Researcher: The target is a MarR family winged helix-turn-helix transcriptional regulator from Microbacterium.

Target sequence: MTDATTQGDDIVTAYLEFRRADADVQTRVRAVTGLADNEIRVMEYVISTATAGQDATPSDISRRLGISSASTTALLDRLERAGMVERASHPTDRRSILISATPEAERRLASTMGDYDERLRKVARSLEPDDRVVVAEFFTDLADAARSVAQPATD

Starting minibinder sequence: DESEIREELRSIIADIRELAEESDGEDAAILQGFLNRFQATADALDSGDEDAVHYFRIILRQYLGYLAISAQ

Here is the predicted structure of the unmutated complex.
Amino acid sequence: MTDATTQGDDIVTAYLEFRRADADVQTRVRAVTGLADNEIRVMEYVISTATAGQDATPSDISRRLGISSASTTALLDRLERAGMVERASHPTDRRSILISATPEAERRLASTMGDYDERLRKVARSLEPDDRVVVAEFFTDLADAARSVAQPATD
Amino acid sequence: DESEIREELRSIIADIRELAEESDGEDAAILQGFLNRFQATADALDSGDEDAVHYFRIILRQYLGYLAISAQ
Repeated sequence: MTDATTQGDDIVTAYLEFRRADADVQTRVRAVTGLADNEIRVMEYVISTATAGQDATPSDISRRLGISSASTTALLDRLERAGMVERASHPTDRRSILISATPEAERRLASTMGDYDERLRKVARSLEPDDRVVVAEFFTDLADAARSVAQPATD
Repeated sequence: DESEIREELRSIIADIRELAEESDGEDAAILQGFLNRFQATADALDSGDEDAVHYFRIILRQYLGYLAISAQ
């Protein structure tokens, strides 16, 4: 099957090429790590949140993945047993638990997930400030569109 | 030891404040996030929280990773 009906919009064509390239990164992550898709999504979130200078909590992970707190706990237990994450007490709220990637996980993921994040940031920084605003708005609009299609019909 | 960690924290906090002043946009926001976390660590050490050393090591590793990326 061809992508025969993508209307001749250069932006849509470029986005689809990016999606294919991004999928190749995900395939390599699965091959290198043996992790399941939800485990990879957790590691992506934890690593990107750390890079953004922020803490990650099980509650944040549950919301991000759209799964129950019990399922989140089970997923984190598996990752901890596999040496991929570690838990720490929150410095100002000892009832809260913080999740971070272990040094071993960082080594195992550095040549794929870490390098990819670094390269994406470099591309974003190469844009002029006005262009960054436009591009950020475009990707926000795309994410919103995707969420409207994928959002579960629950209320 | 804890005394060395307190001194290192003071130095890091001062460095981040200076670097944030030289930065804008996304980098300034990320640096503010690290600043808040290092300050919370310092506060936890001052209150005798024994877990603060572990948290310090985690955020220091993440901060050094950020610096390596942003040096490009």

Modeller: Every structure and every effect on binding discussed here is a computed prediction, not a measurement.

Researcher: The first step is A44G, in the binder's second helix. Is it a predicted upgrade?

Modeller: Yes, an upgrade, and it becomes the baseline. Ala44 only grazes the target's Pro91, and glycine grazes Pro91 and Thr92. The binder's Asp49 now rests against Pro91, while its Ala40 no longer does. Removing the methyl group may let the binder settle differently against this target loop.

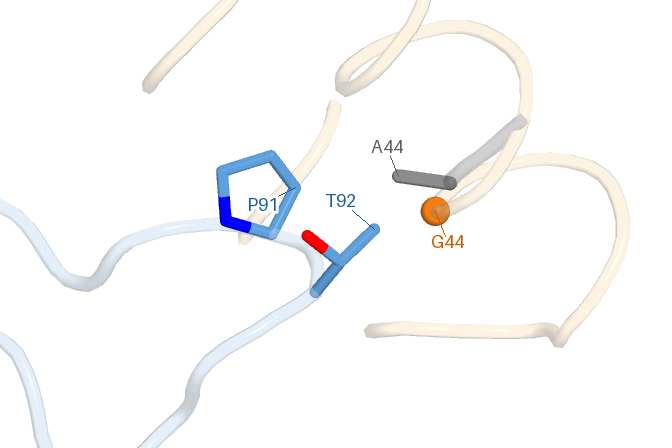
A44G beside the target's Pro91 and Thr92, with the old side chain in gray, the new in orange and target residues in blue. In every panel, a dashed line is a polar contact in that particular model; the text goes by what most predictions agree on, which may be fewer bonds.

Researcher: Judge Y66F, in the third helix. Does predicted binding drop?

Modeller: No, it holds steady, so Tyr66 stays. Either ring just brushes the target's Thr51, which suggests the hydroxyl contributes little.

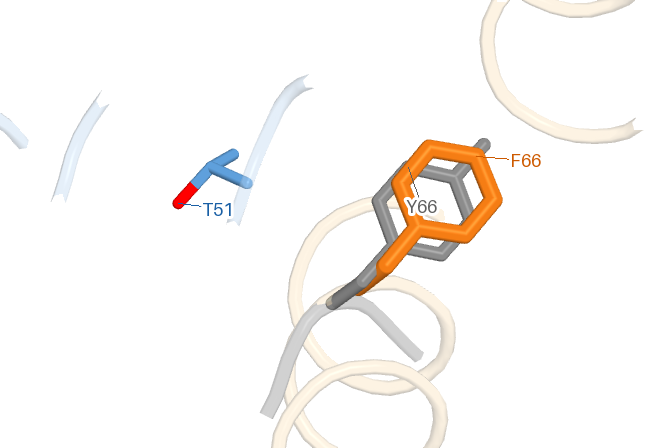
Y66F near the target's Thr51.

Researcher: How does predicted affinity change with Q62E, in the same helix?

Modeller: It falls sharply, and the swap is dropped. The binder's Gln62 lies against the target's Ala50, but the glutamate variant has no reliable modelled placement, so there are no new contacts to read. The side chains are similar in shape, so the likely trouble is the negative charge or the loss of the amide's hydrogen-bond donor.

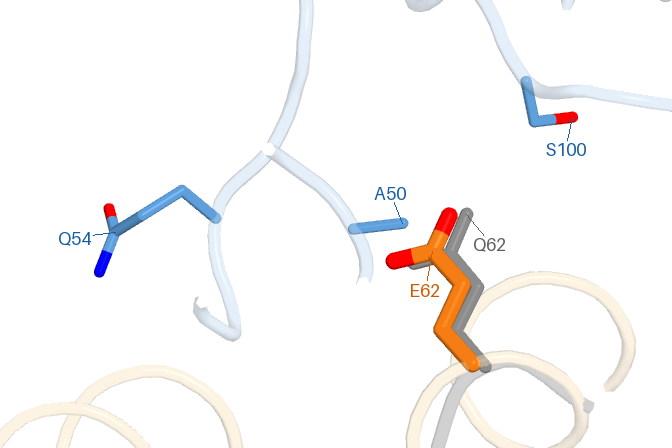
Q62E laid onto the earlier design's pose, with the target's Ala50, Gln54 and Ser100.

Researcher: Is F34M, in the second helix, an upgrade in the predictions?

Modeller: No, more of a sidegrade, and Phe34 stays. Phenylalanine and methionine both cover the target's Gly53. Glycine leaves its backbone exposed, and a flexible hydrophobic chain seems to lie on it about as well as a ring does.

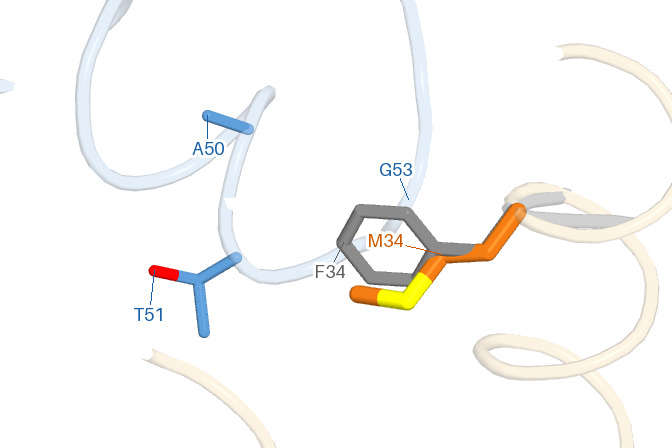
F34M with the target's Ala50, Thr51 and Gly53.

Researcher: Take G65R, in the third helix. Is binding expected to drop?

Modeller: No, it climbs, and Arg65 joins Gly44 in the baseline. Gly65 has no consistent contact, whereas arginine reaches far enough to skim the target's Ile47, Thr51 and Gly114. The salt bridge from the binder's Asp27 to the target's Arg125, seen in the starting design, also returns. Arginine suits a helix better than glycine, which may help, since such light contacts hardly explain the gain alone.

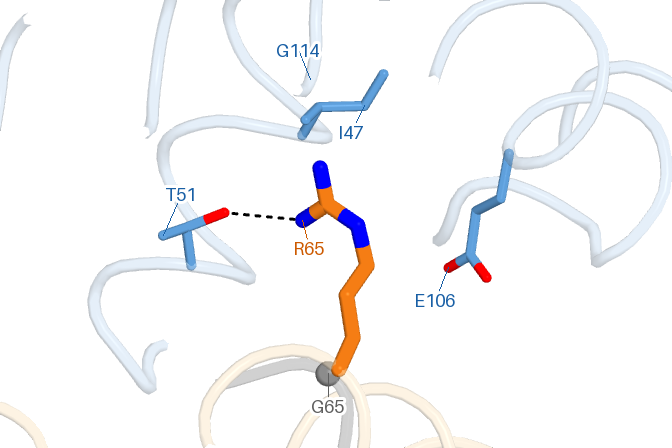
G65R with the target's Ile47, Thr51, Glu106 and Gly114.

Researcher: Describe the change in predicted affinity from I30S, in the second helix.

Modeller: It holds steady, so the baseline keeps Ile30. Isoleucine sits against the target's Ala52; serine keeps that contact and adds a hydrogen bond to the Ala52 backbone. Meanwhile, a salt bridge between the binder's Glu26 and the target's Arg121 disappears. The new bond may offset that loss and the smaller hydrophobic surface.

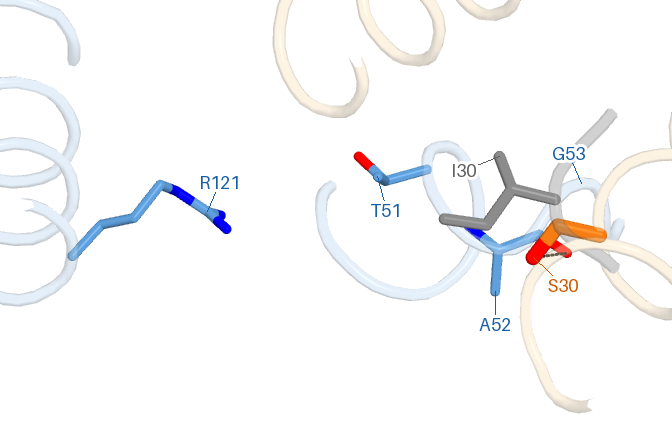
I30S with the target's Thr51, Ala52, Gly53 and Arg121.

Researcher: Does R61M, in the third helix, come out as a predicted upgrade?

Modeller: No, a large downgrade, and it is not kept. The binder's Arg61 forms salt bridges with the target's Glu86 and Glu106, hydrogen-bonds to the backbone of Ala101 and leans on Pro103. Methionine retains only the Pro103 contact, and the binder's Arg37 also loses its hydrogen bond to the target's Gly53 backbone. This acidic patch appears to need a positive, hydrogen-bonding tip as well as a long chain.

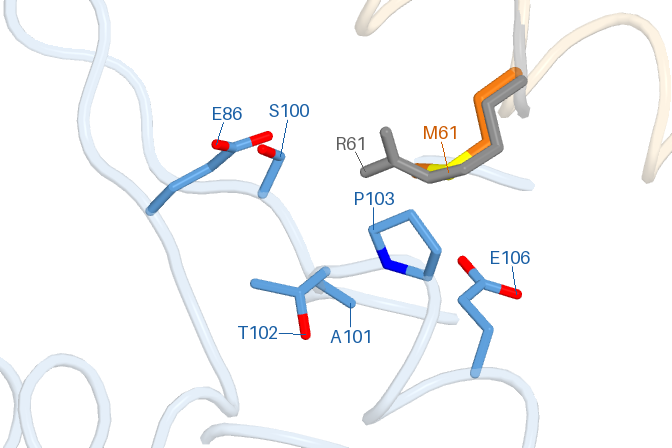
R61M among the target's Glu86, Ser100, Ala101, Thr102, Pro103 and Glu106.

Researcher: Consider Y55L, also in the third helix. Does modelled binding drop?

Modeller: Yes, steeply, so Tyr55 stays. The binder's tyrosine hydrogen-bonds to the target's Asp55 and nestles against that residue, Pro91 and Leu98. Leucine has no hydroxyl and less reach, and it touches the target's Ala88 and Pro91 instead. The binder's Asp51 and Ile58 pick up contacts, but its Glu26 and Asp27 lose their salt bridges and Arg37 loses its bond to the target's Gly53. That suggests the tyrosine helps position the whole binder.

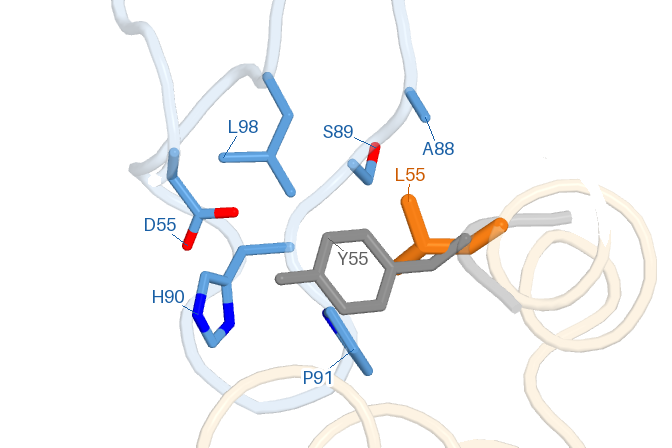
Y55L with the target's Asp55, Ala88, Ser89, His90, Pro91 and Leu98.

Researcher: What happens to predicted affinity with F34M, now that the baseline carries Arg65?

Modeller: It holds steady again, and Phe34 remains. Methionine still takes the ring's place over the target's Gly53. Elsewhere, the binder's Asp27, Arg37 and Asp49 lose interactions with the target's Arg125, Gly53 backbone and Pro91, respectively. Those particular contacts can apparently lapse at little cost.

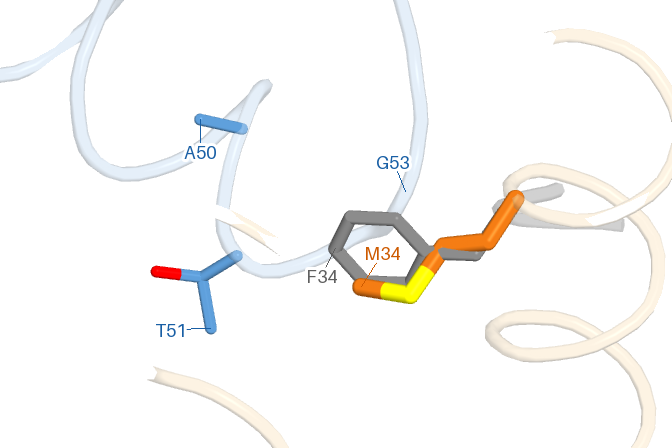
F34M beside the target's Ala50, Thr51 and Gly53.

Researcher: Is H54L, in the third helix, predicted to be an upgrade?

Modeller: No, a downgrade, so His54 is retained. Histidine and leucine both rest on the target's Ala88, and the contacts don't explain the difference. A flat, polar ring may simply suit this target strand better than a branched hydrocarbon.

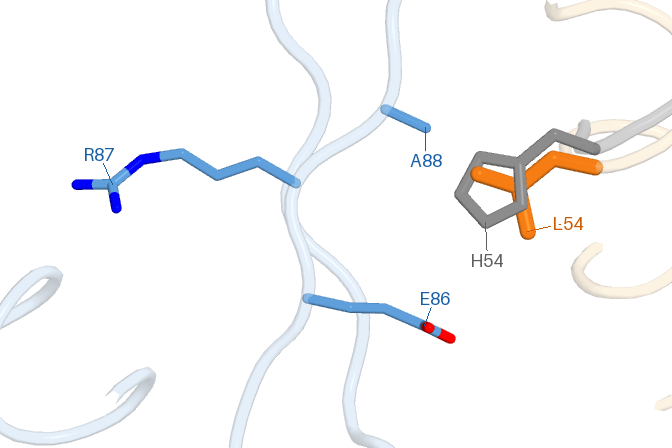
H54L against the target's Glu86, Arg87 and Ala88.

Researcher: Judge the Y55I variant. Does computed binding drop?

Modeller: Yes, it drops a long way, and the baseline is unchanged. Isoleucine touches the target's Ser89, His90 and Pro91 but gives up tyrosine's contacts with Asp55 and Leu98. The binder's His54 also leaves the target's Ala88, Glu26 loses its salt bridge, and Arg37 loses a backbone bond. As with leucine, hydrophobic bulk seems a poor substitute for a long ring ending in a hydroxyl.

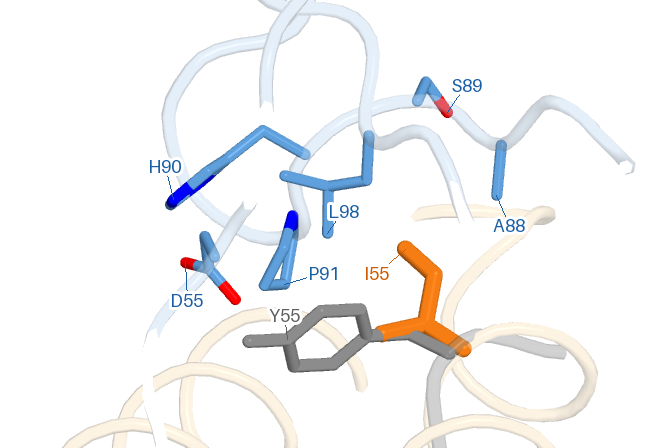
Y55I with the target's Asp55, Ala88, Ser89, His90, Pro91 and Leu98.

Researcher: How does predicted affinity respond to Q62I?

Modeller: It falls heavily, so Gln62 stays. Isoleucine still meets the target's Ala50, but the binder's Tyr55 loses both its hydrogen bond and its packing with the target's Asp55, and the Asp27 salt bridge goes. The binder's Arg37 and His54 gain bonds to the target's backbone, evidently without making up the loss. A branched, nonpolar side chain here may disturb how the helix sits.

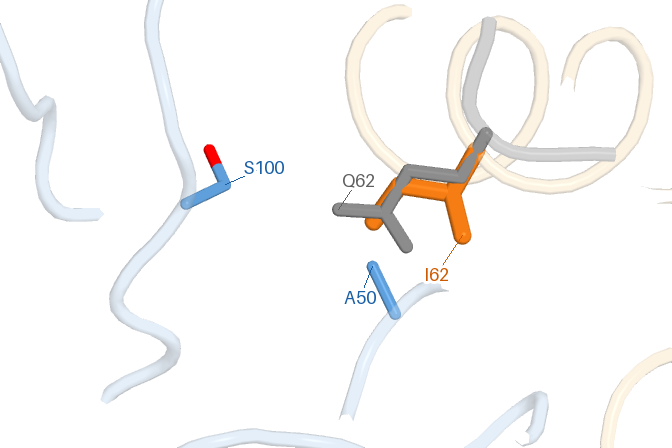
Q62I with the target's Ala50 and Ser100.

Researcher: And is Q62K an upgrade in the model?

Modeller: No, a severe downgrade, and it is set aside. Glutamine's contact with the target's Ala50 gives way to a complex too uncertain to interpret. With negative, positive and hydrophobic replacements all faring badly, I infer that this site prefers a neutral polar side chain of glutamine's shape.

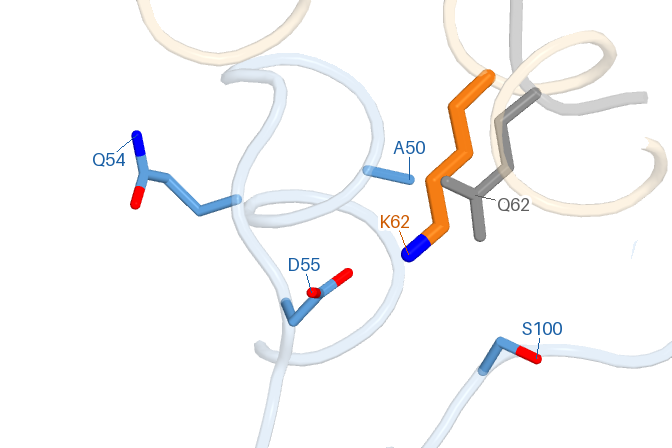
Q62K with the target's Ala50, Gln54, Asp55 and Ser100.

Researcher: With R61L, does predicted binding drop?

Modeller: Yes, greatly, and Arg61 stays. Leucine forfeits the salt bridges to the target's Glu86 and Glu106 and the bond to Ala101, and it hardly reaches Pro103. Like methionine, it offers the acidic patch no charge to pair with.

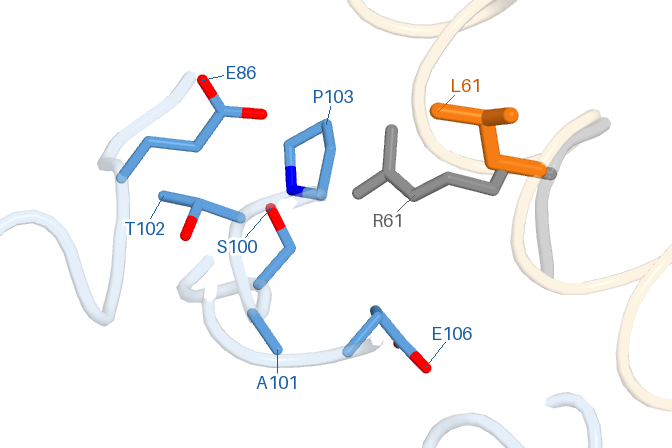
R61L among the target's Glu86, Ser100, Ala101, Thr102, Pro103 and Glu106.

Researcher: Describe the predicted affinity after R37E, in the second helix.

Modeller: It falls steeply, so the baseline keeps Arg37. That arginine lies along the target's Gly53, Gln54 and Asp55, bonding to the Gly53 backbone and forming a salt bridge with Asp55. The glutamate variant yields no dependable arrangement on the target. Reversing the charge would set one carboxylate against another, a plausible cause.

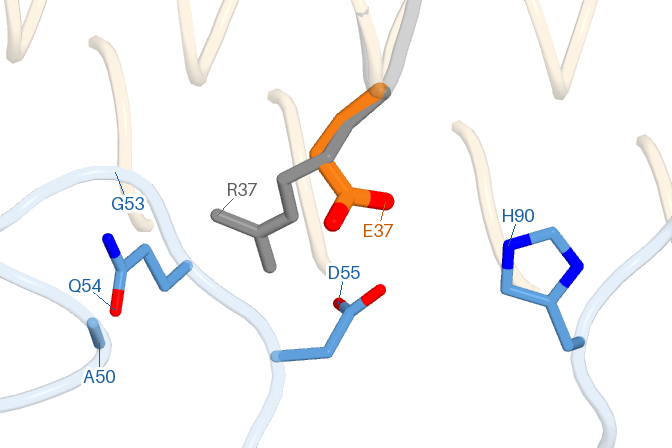
R37E laid onto the earlier design's pose, with the target's Ala50, Gly53, Gln54, Asp55 and His90.

Researcher: Is D49N, in the loop between the second and third helices, a predicted upgrade?

Modeller: Yes, an upgrade, and Asn49 enters the baseline. Aspartate touches the target's Pro91 and forms a salt bridge with Arg94. Asparagine trades these for a hydrogen bond to the Pro91 backbone, whose carbonyl can accept one from an amide. The binder's Tyr55 also gains contact with the target's His90, and its Arg61 and Gln62 each bond to the target's Ser100. Closer seating of the third helix may outweigh the lost salt bridge.

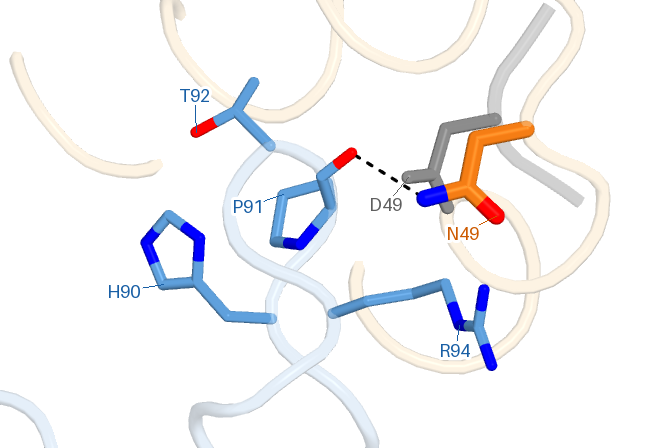
D49N with the target's His90, Pro91, Thr92 and Arg94.

Researcher: Judge F34Y. Is binding predicted to drop?

Modeller: No, it holds steady, and Phe34 is kept. Tyrosine covers the target's Gly53 as phenylalanine does and adds a hydrogen bond to the Ala50 backbone, while the binder's Ile58 picks up the target's Leu98. The new bond may only repay the cost of taking the hydroxyl out of water.

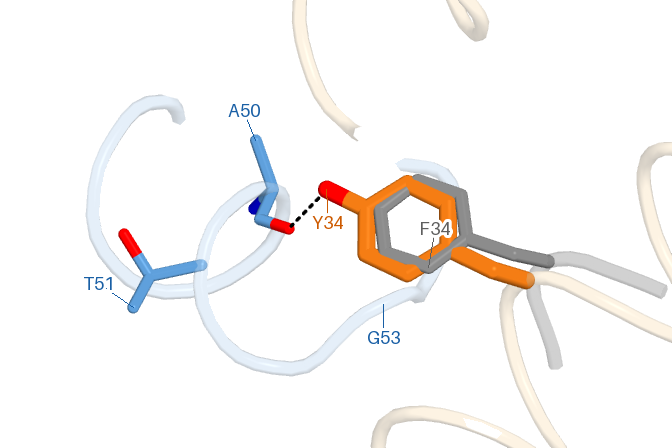
F34Y with the target's Ala50, Thr51 and Gly53.

Researcher: How does R61L change predicted affinity on the baseline with Asn49?

Modeller: It falls, though less steeply than before, and Arg61 remains. Leucine again only brushes the target's Pro103, losing arginine's links to Glu86, Glu106, Ala101 and now Ser100. The binder's Gln62 also lets go of Ser100, and its Tyr55 leaves the target's His90. Arginine thus seems to support the contacts that arrived with Asn49.

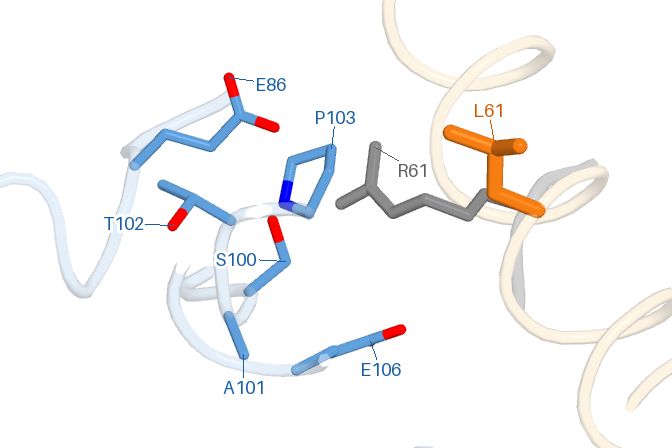
R61L beside the target's Glu86, Ser100, Ala101, Thr102, Pro103 and Glu106.

Researcher: Which design is best overall?

Modeller: The one carrying A44G, G65R and D49N. Its predicted binding is far better than the starting design's, and its interface is modelled with confidence.

Final sequence: DESEIREELRSIIADIRELAEESDGEDAAILQGFLNRFQATADGLDSGNEDAVHYFRIILRQYLRYLAISAQ

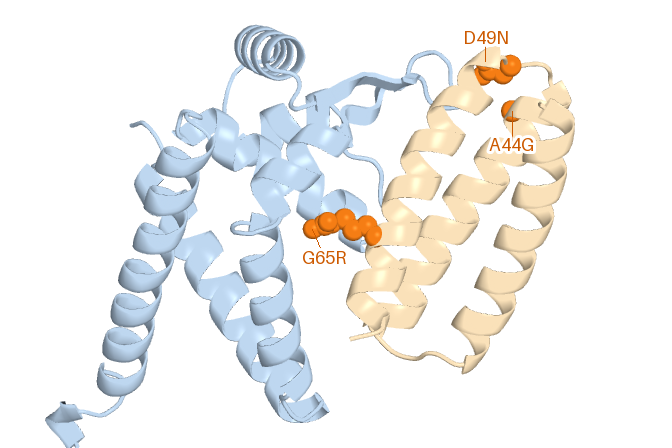
The whole final complex, with the target in pale blue, the binder in pale orange and side chains that differ from the start as orange spheres.

Researcher: What does this target want from a binder?

Modeller: The predictions favor an interface carried by binder positions 37, 55, 61 and 62. Arg37 supplies positive charge to the target's Asp55, and Arg61 does so to its Glu86 and Glu106, with each also bonding to target backbone. Tyr55 provides a ring against the target's Pro91 and Leu98 and a hydroxyl for its Asp55. Gln62 fits a neutral amide beside the target's Ala50 and Ser100.

Around these, the predictions favor glycine at binder position 44 and asparagine at 49, both by the target's Pro91 loop, along with arginine at 65 and histidine over leucine at 54. Positions 30, 34 and 66 tolerate the alternatives tried, and added hydrogen bonds at 30 and 34 bring no predicted gain. Avoid negative charge at 37, aliphatic replacements at 55 or 61, and charged or branched hydrophobic side chains at 62.